# Fitting a nanobody to a bacterial DUF4258 protein

How do you grip a surface that is part grease, part charge and part exposed backbone? This site on a bacterial DUF4258 domain-containing protein offers hydrophobic and aromatic side chains on its strands, charged groups beside them, and a loop carrying proline, tyrosine and histidine. A binder has to cover the oily parts without stranding polar groups away from water.

The target: MAAETIDMRDDVTDKYGNLVYLTDERWDHIIEGHGILNGHRAEILSTVRSGKRRRSPYHPEIFFYKKTFRHLKGRLQKIEVVVAFHWQGDKSNNFIVTAYPA

The starting nanobody: QVQLVESGGGLVQAGGSLRLSCAASGRTFSDYSFGWFRQAPGKERDIVAAINHLGEYTYYADSVKGRFTISRDNAKNTVYLQMNSLKPEDTAVYYCNAVDRDAVDGQDDGSWGQGTQVTVSS

A model of the two together, with the target as the first chain:
Amino acid sequence: MAAETIDMRDDVTDKYGNLVYLTDERWDHIIEGHGILNGHRAEILSTVRSGKRRRSPYHPEIFFYKKTFRHLKGRLQKIEVVVAFHWQGDKSNNFIVTAYPA
Amino acid sequence: QVQLVESGGGLVQAGGSLRLSCAASGRTFSDYSFGWFRQAPGKERDIVAAINHLGEYTYYADSVKGRFTISRDNAKNTVYLQMNSLKPEDTAVYYCNAVDRDAVDGQDDGSWGQGTQVTVSS
Repeated sequence: MAAETIDMRDDVTDKYGNLVYLTDERWDHIIEGHGILNGHRAEILSTVRSGKRRRSPYHPEIFFYKKTFRHLKGRLQKIEVVVAFHWQGDKSNNFIVTAYPA
Repeated sequence: QVQLVESGGGLVQAGGSLRLSCAASGRTFSDYSFGWFRQAPGKERDIVAAINHLGEYTYYADSVKGRFTISRDNAKNTVYLQMNSLKPEDTAVYYCNAVDRDAVDGQDDGSWGQGTQVTVSS
């Protein structure tokens, strides 16, 4: 999270090798809806990196990642992150849609 | 399996509103994600809206965005579909579906209700 990141996004690779990104626009949306997550951008990225993944039963391009953070307090001990997997031919476009305490 | 009973359907004039309910029983409500589907005569059953087990993520078909709202009330074990600005094209049988939050992709179709008829007259 360098102060001079032009794209204002962070990339993370999950344990299956998929590149997923979080834009500043999506970050602002997350903290607007879930202010308790302010200051926890790293935990959101960590949830995608190493969290348990499952596919949405209703929207096949949506996956949920969930991770437990034993060092955090209260509702922050479990975070769930919603990722959209988009596949246009050979090109992937995978991004964090939202996140919340789980 | 979870049992689902839909209610709230009926006849309404275009521009009107209806609220559908899906009452769930027989299993722990918070273990399930829910979807509303609809099927018009001669058409396939299509997803309308869905909500995850925490109520934190929702999905809407493009044709209903801004007009329909899915919600869940864990105290009442009930999922709702608020339908506003109804159009004749919304006429269909509406079905509630529940799928376990941990269901394996492609191997669990979930539980379905019996459906409730919505008819929108012009």

All the complexes here are models, and every binding outcome is a prediction drawn from them, with nothing measured. Each mutant makes one change to the template, meaning the best design so far. Numbering runs sequentially along each chain, without an antibody numbering scheme.

## The CDR2 edge

Should E56Y count as a gain in binding? No, the predicted effect is neutral, and the template stays. The binder's Glu56, in CDR2, hydrogen-bonds to the target's His34 and rests against its Tyr100. Tyrosine gives up the hydrogen bond but lies against both rings, apparently an even trade.

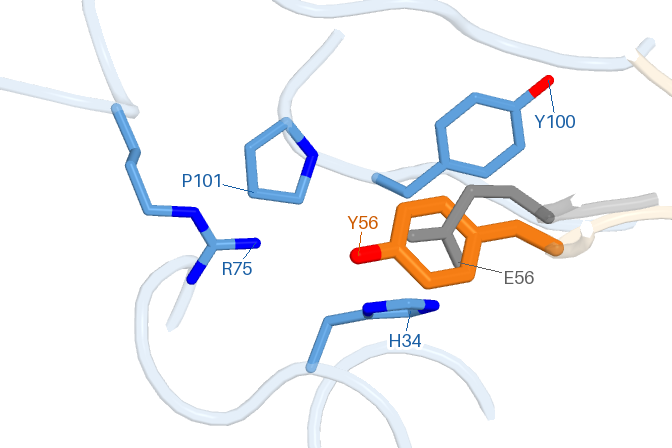
E56Y near the target's His34 and Tyr100, with the old side chain in gray, the new one in orange and target residues in blue. Each close-up shows one of several predicted models, with close polar atoms joined by dashes; the discussion ignores those that don't recur across predictions.

## Around the target's Tyr58

Does A50F raise, lower or preserve binding? It lowers predicted binding sharply. The binder's Ala50, in CDR2, sits against the target's Tyr58, while the mutant has no reliable docked arrangement. A phenyl ring probably needs the space that the tyrosine occupies.

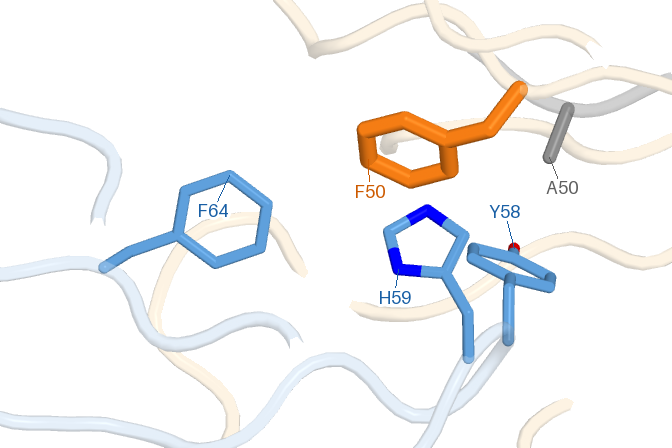
A50F with the target's Tyr58, His59 and Phe64.

Would A98V loosen the binder's hold? Yes, the prediction is much worse. Ala98, in the binder's CDR3, only grazes the target's Tyr58, and with valine the model cannot place the binder confidently. So faint a contact does not explain the loss, though extra bulk might disturb the base of the loop.

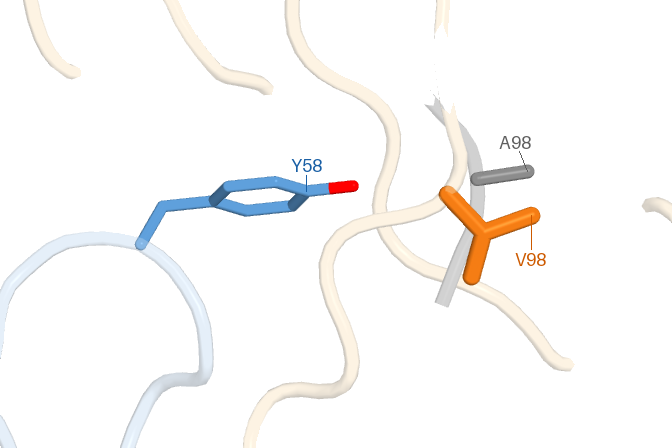
A98V laid onto the earlier design's pose, beside the target's Tyr58.

Does Y59N bind more strongly than the template? No, the two are predicted to be about level. The binder's Tyr59, in CDR2, leans on the target's His59. The asparagine mutant docks differently and just brushes the target's Pro57. The ring may be dispensable, but the altered pose makes that hard to judge, and the template keeps it.

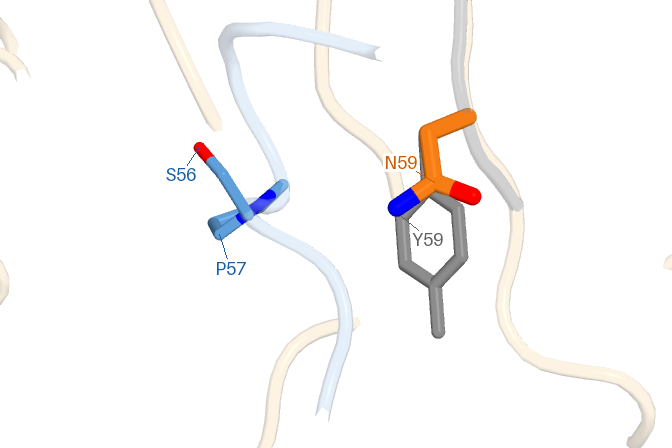
Y59N near the target's Ser56 and Pro57, with the old binder laid onto the new pose.

Is N97F a gain-of-binding mutant? No, it is predicted to lose a great deal. The binder's Asn97, in CDR3, nestles against the target's Tyr58 and makes two hydrogen bonds with it, one involving backbone. Phenylalanine yields no dependable pose. Its side chain is larger and cannot hydrogen-bond, so it plausibly spoils both the fit and the polar pairing.

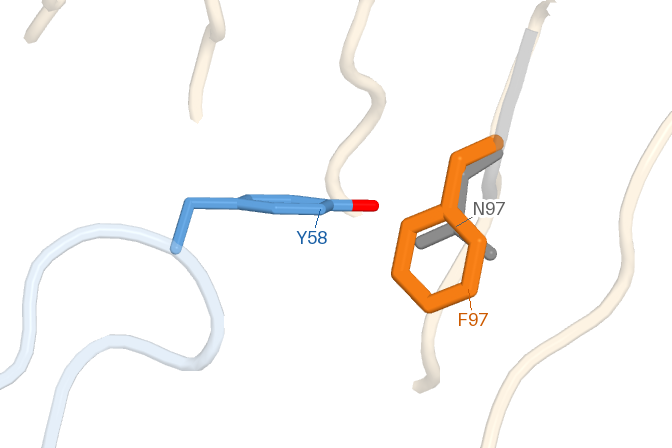
N97F laid onto the earlier design's pose, next to the target's Tyr58.

## The strand face and CDR3

Which way does Y57E move binding? Down, according to the model. The binder's Tyr57, in CDR2, covers a hydrophobic patch formed by the target's Ile62, Phe64 and Val82. With glutamate, the docking becomes uncertain. A carboxylate is costly to pull out of water, and these side chains offer it nothing in return.

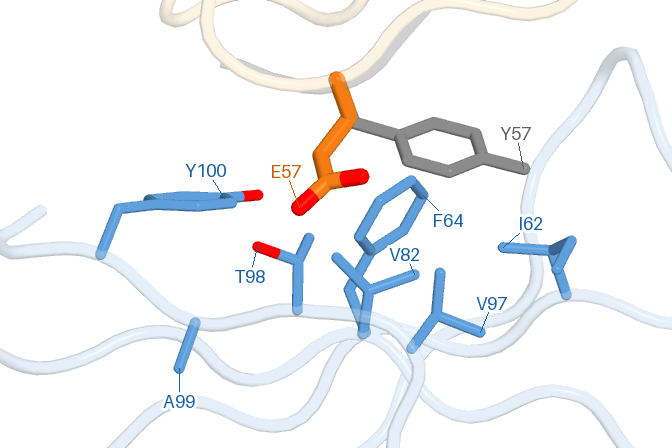
Y57E laid onto the earlier design's pose, with target residues including Ile62, Phe64 and Val82.

Is D100S likely to compromise the grip? No, the predicted hold stays about the same. Neither aspartate nor serine at this CDR3 position keeps up a contact with the target, so removing the charge seems to matter little. The change is not carried forward.

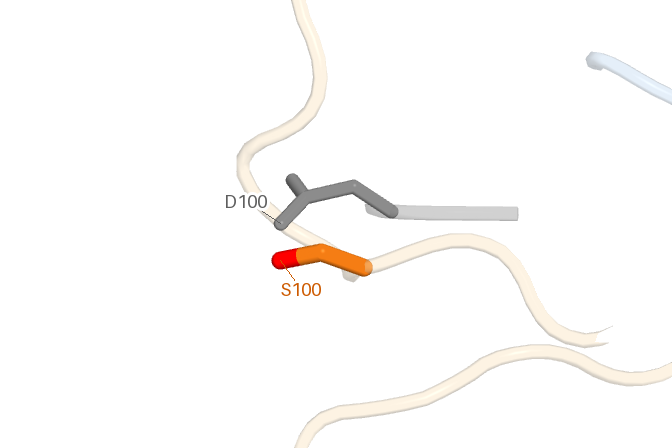
D100S, with no target residue close enough to be drawn.

Does V99G strengthen binding? No, modelled binding is far weaker. The binder's Val99, in CDR3, presses on the target's Pro57 and Tyr58 and makes a backbone hydrogen bond with that tyrosine. The glycine mutant finds no convincing pose. Losing the side chain removes a hydrophobic contact and probably loosens the loop as well.

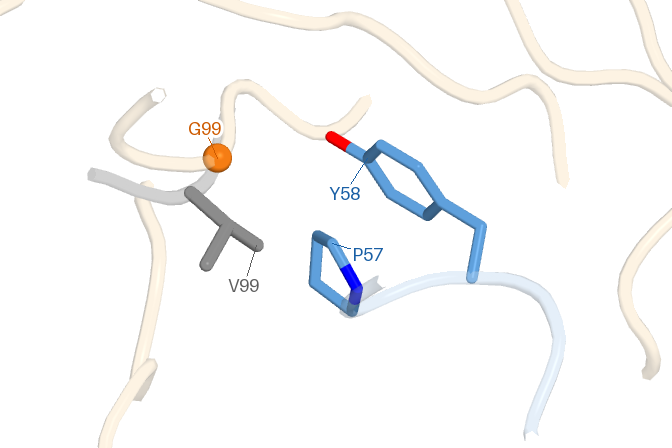
V99G beside the target's Pro57 and Tyr58.

## The walls of the tyrosine pocket

Should we expect a gain from F34Q? No, predicted binding falls. Phe34, in the binder's CDR1, has little contact with the target's Tyr58, yet glutamine leaves the complex poorly defined. The contacts alone do not account for this. The residue at this position usually points into a nanobody's core, so a polar replacement may unsettle the fold.

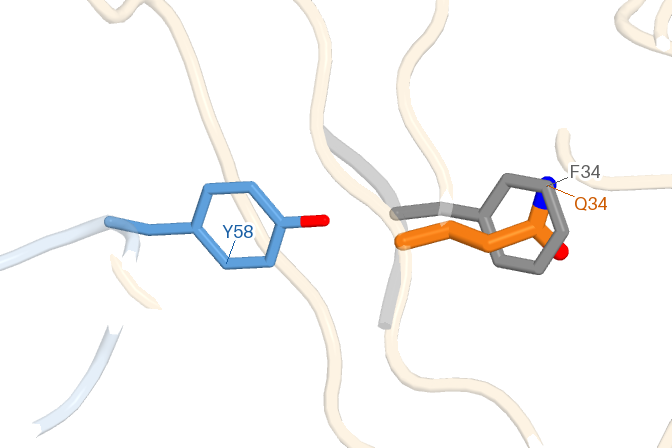
F34Q near the target's Tyr58.

Does A50M improve, weaken or maintain binding? It weakens the prediction severely. The contact between the binder's Ala50 and the target's Tyr58 again gives way to an unreliable pose. Methionine is flexible where phenylalanine is rigid, and both fare badly, which suggests that there is room only for something small.

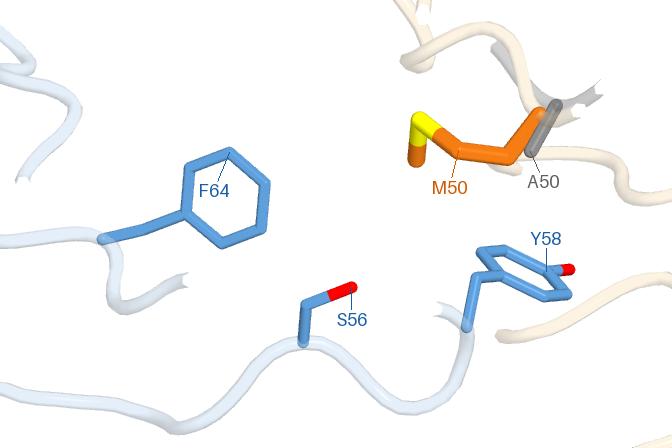
A50M with the target's Ser56, Tyr58 and Phe64.

## Where loop meets strands

Would Y57S cost the binder some of its hold? Yes, the model expects it to. Tyrosine at this CDR2 position spans the target's Ile62, Phe64 and Val82, whereas serine gives no trustworthy pose. Serine is uncharged, so charge is unlikely to be the whole problem with glutamate. Neither offers much nonpolar surface to cover the patch.

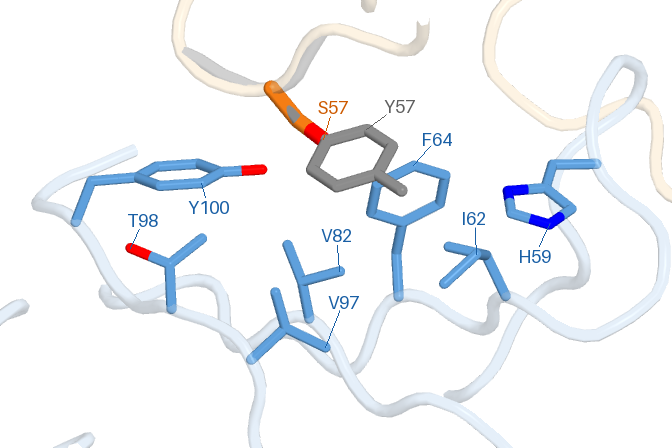
Y57S laid onto the earlier design's pose, with target residues including Ile62, Phe64, Val82 and Val97.

Does S33L bring stronger binding than the template? Yes, predicted binding improves, and this mutant becomes the template. The binder's Ser33, in CDR1, contributes a backbone hydrogen bond with the target's Tyr58. Leucine keeps that bond and adds contact with the target's Pro57 and Phe64. The gain probably comes from burying nonpolar surface that serine is too small to reach.

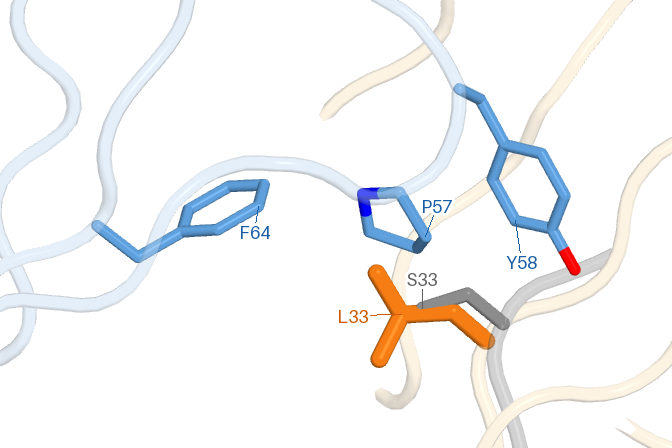
S33L among the target's Pro57, Tyr58 and Phe64.

Is Y57L, made on top of S33L, a gain in binding? Yes, the model favors it, and the template now carries both leucines. Where the binder's Tyr57 lies firmly on the target's Ile62, Phe64 and Val82, leucine only skims those three and Val97. It does keep the position hydrophobic, unlike glutamate or serine.

Lighter contact hardly explains a gain, but the surroundings shift too. The binder's His53 now meets the target's Tyr100, and its Asp102 forms a salt bridge with the target's Lys66. Meanwhile, the binder's Asn52 and Glu56 lose their hydrogen bond and packing, respectively, with Tyr100, and its Leu54 leaves the target's Ala102. A smaller side chain may let the whole interface settle more favorably.

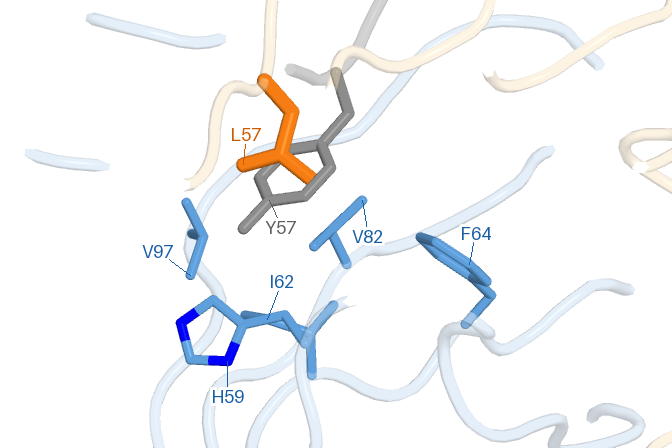
Y57L facing the target's Ile62, Phe64, Val82 and Val97.

## CDR3 against Pro57 and Tyr58

Does V99I raise, lower or preserve binding? It preserves it in the model, and the template keeps valine. Both side chains rest on the target's Pro57 and Tyr58. Isoleucine shares valine's branch at the beta carbon, next to the backbone, and its extra carbon seems to fit without adding much.

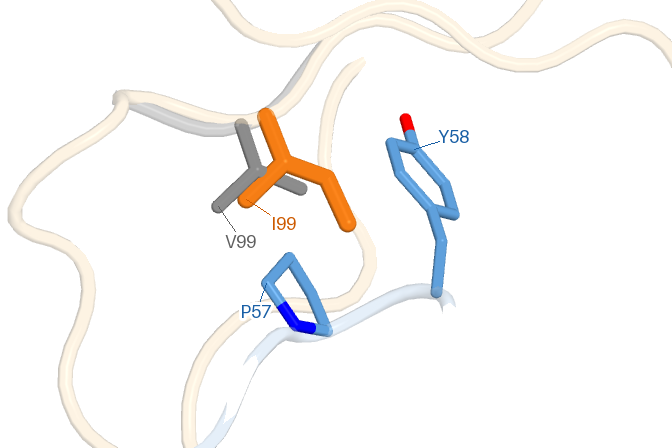
V99I against the target's Pro57 and Tyr58.

Would Q107P undermine the hold? Unlikely: the predicted grip tightens, and the change joins the template. Gln107, in the binder's CDR3, has no lasting contact with the target. Proline tucks against the target's Pro57 and Tyr58, and the binder's Val104 gains a contact with the target's Arg54. Proline's ring suits these ring-shaped neighbors, and its restricted backbone may also help hold the loop in position.

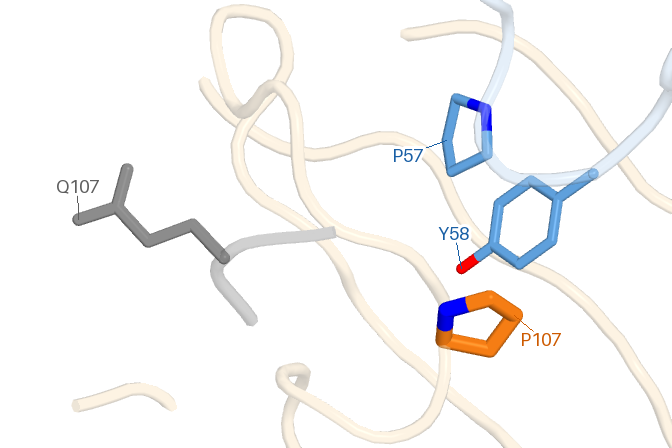
Q107P by the target's Pro57 and Tyr58, with the old binder laid onto the new pose.

Does V99L bind more strongly than this template? No, predicted binding drops steeply. The binder's Val99 fits against the target's Pro57 and Tyr58, but leucine leaves no credible pose. Leucine has the same atoms as isoleucine and branches one carbon farther out, so shape is the likely problem. The comparison is imperfect, since the proline now present at binder position 107 may also leave less room.

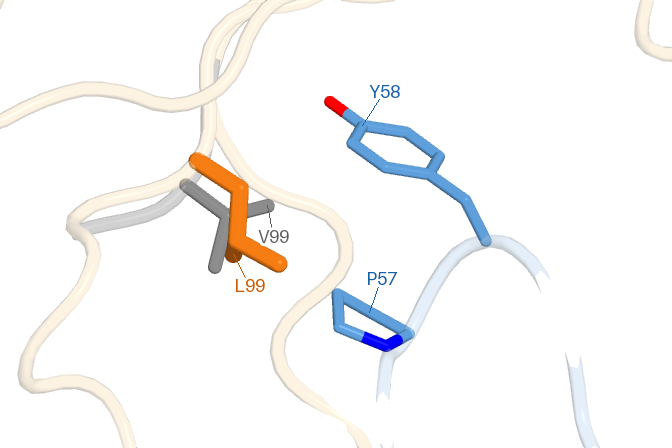
V99L beside the target's Pro57 and Tyr58.

## What this target wants

The best design combines S33L, Y57L and Q107P. It is predicted to bind far better than the starting nanobody, and its interface is modelled with confidence.

Its sequence: QVQLVESGGGLVQAGGSLRLSCAASGRTFSDYLFGWFRQAPGKERDIVAAINHLGELTYYADSVKGRFTISRDNAKNTVYLQMNSLKPEDTAVYYCNAVDRDAVDGPDDGSWGQGTQVTVSS

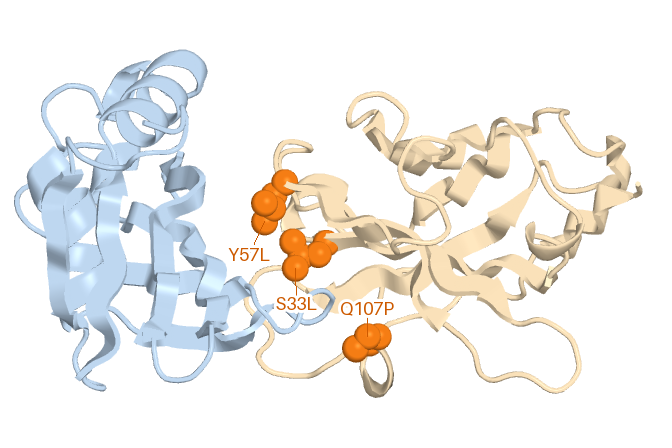
The final complex, with the target in pale blue, the binder in pale orange and the side chains that differ from the start as orange spheres.

Above all, the predictions favor a close-fitting pocket for the target's Tyr58. The binder lines it with framework residues Phe37 and Ile47, a small Ala50 and a polar Asn97, while Leu33 and Gly35 add backbone hydrogen bonds. Leu33, Val99 and Pro107 cover both Tyr58 and the neighboring Pro57. The models prefer leucine to serine at binder position 33, proline to glutamine at 107, and a beta-branched valine or isoleucine at 99.

On the strands, they favor a hydrophobic residue at binder position 57, with leucine ahead of tyrosine once Leu33 is present. In the final model, that Leu57 rests on the target's Val82, the binder's His53 and Leu54 lie against the target's Tyr100, and the binder's Asp102 pairs with the target's Arg54 and Lys66, although the like-charged Glu80 is close by. Binder positions 56, 59 and 100 each tolerate the one substitution tried.

The predictions argue against bulk at binder positions 50, 97 and 98, glycine or leucine at 99, glutamate or serine at 57, and a polar replacement for Phe34. They favor adding nonpolar contact around the rim of the tyrosine pocket while leaving its interior uncrowded.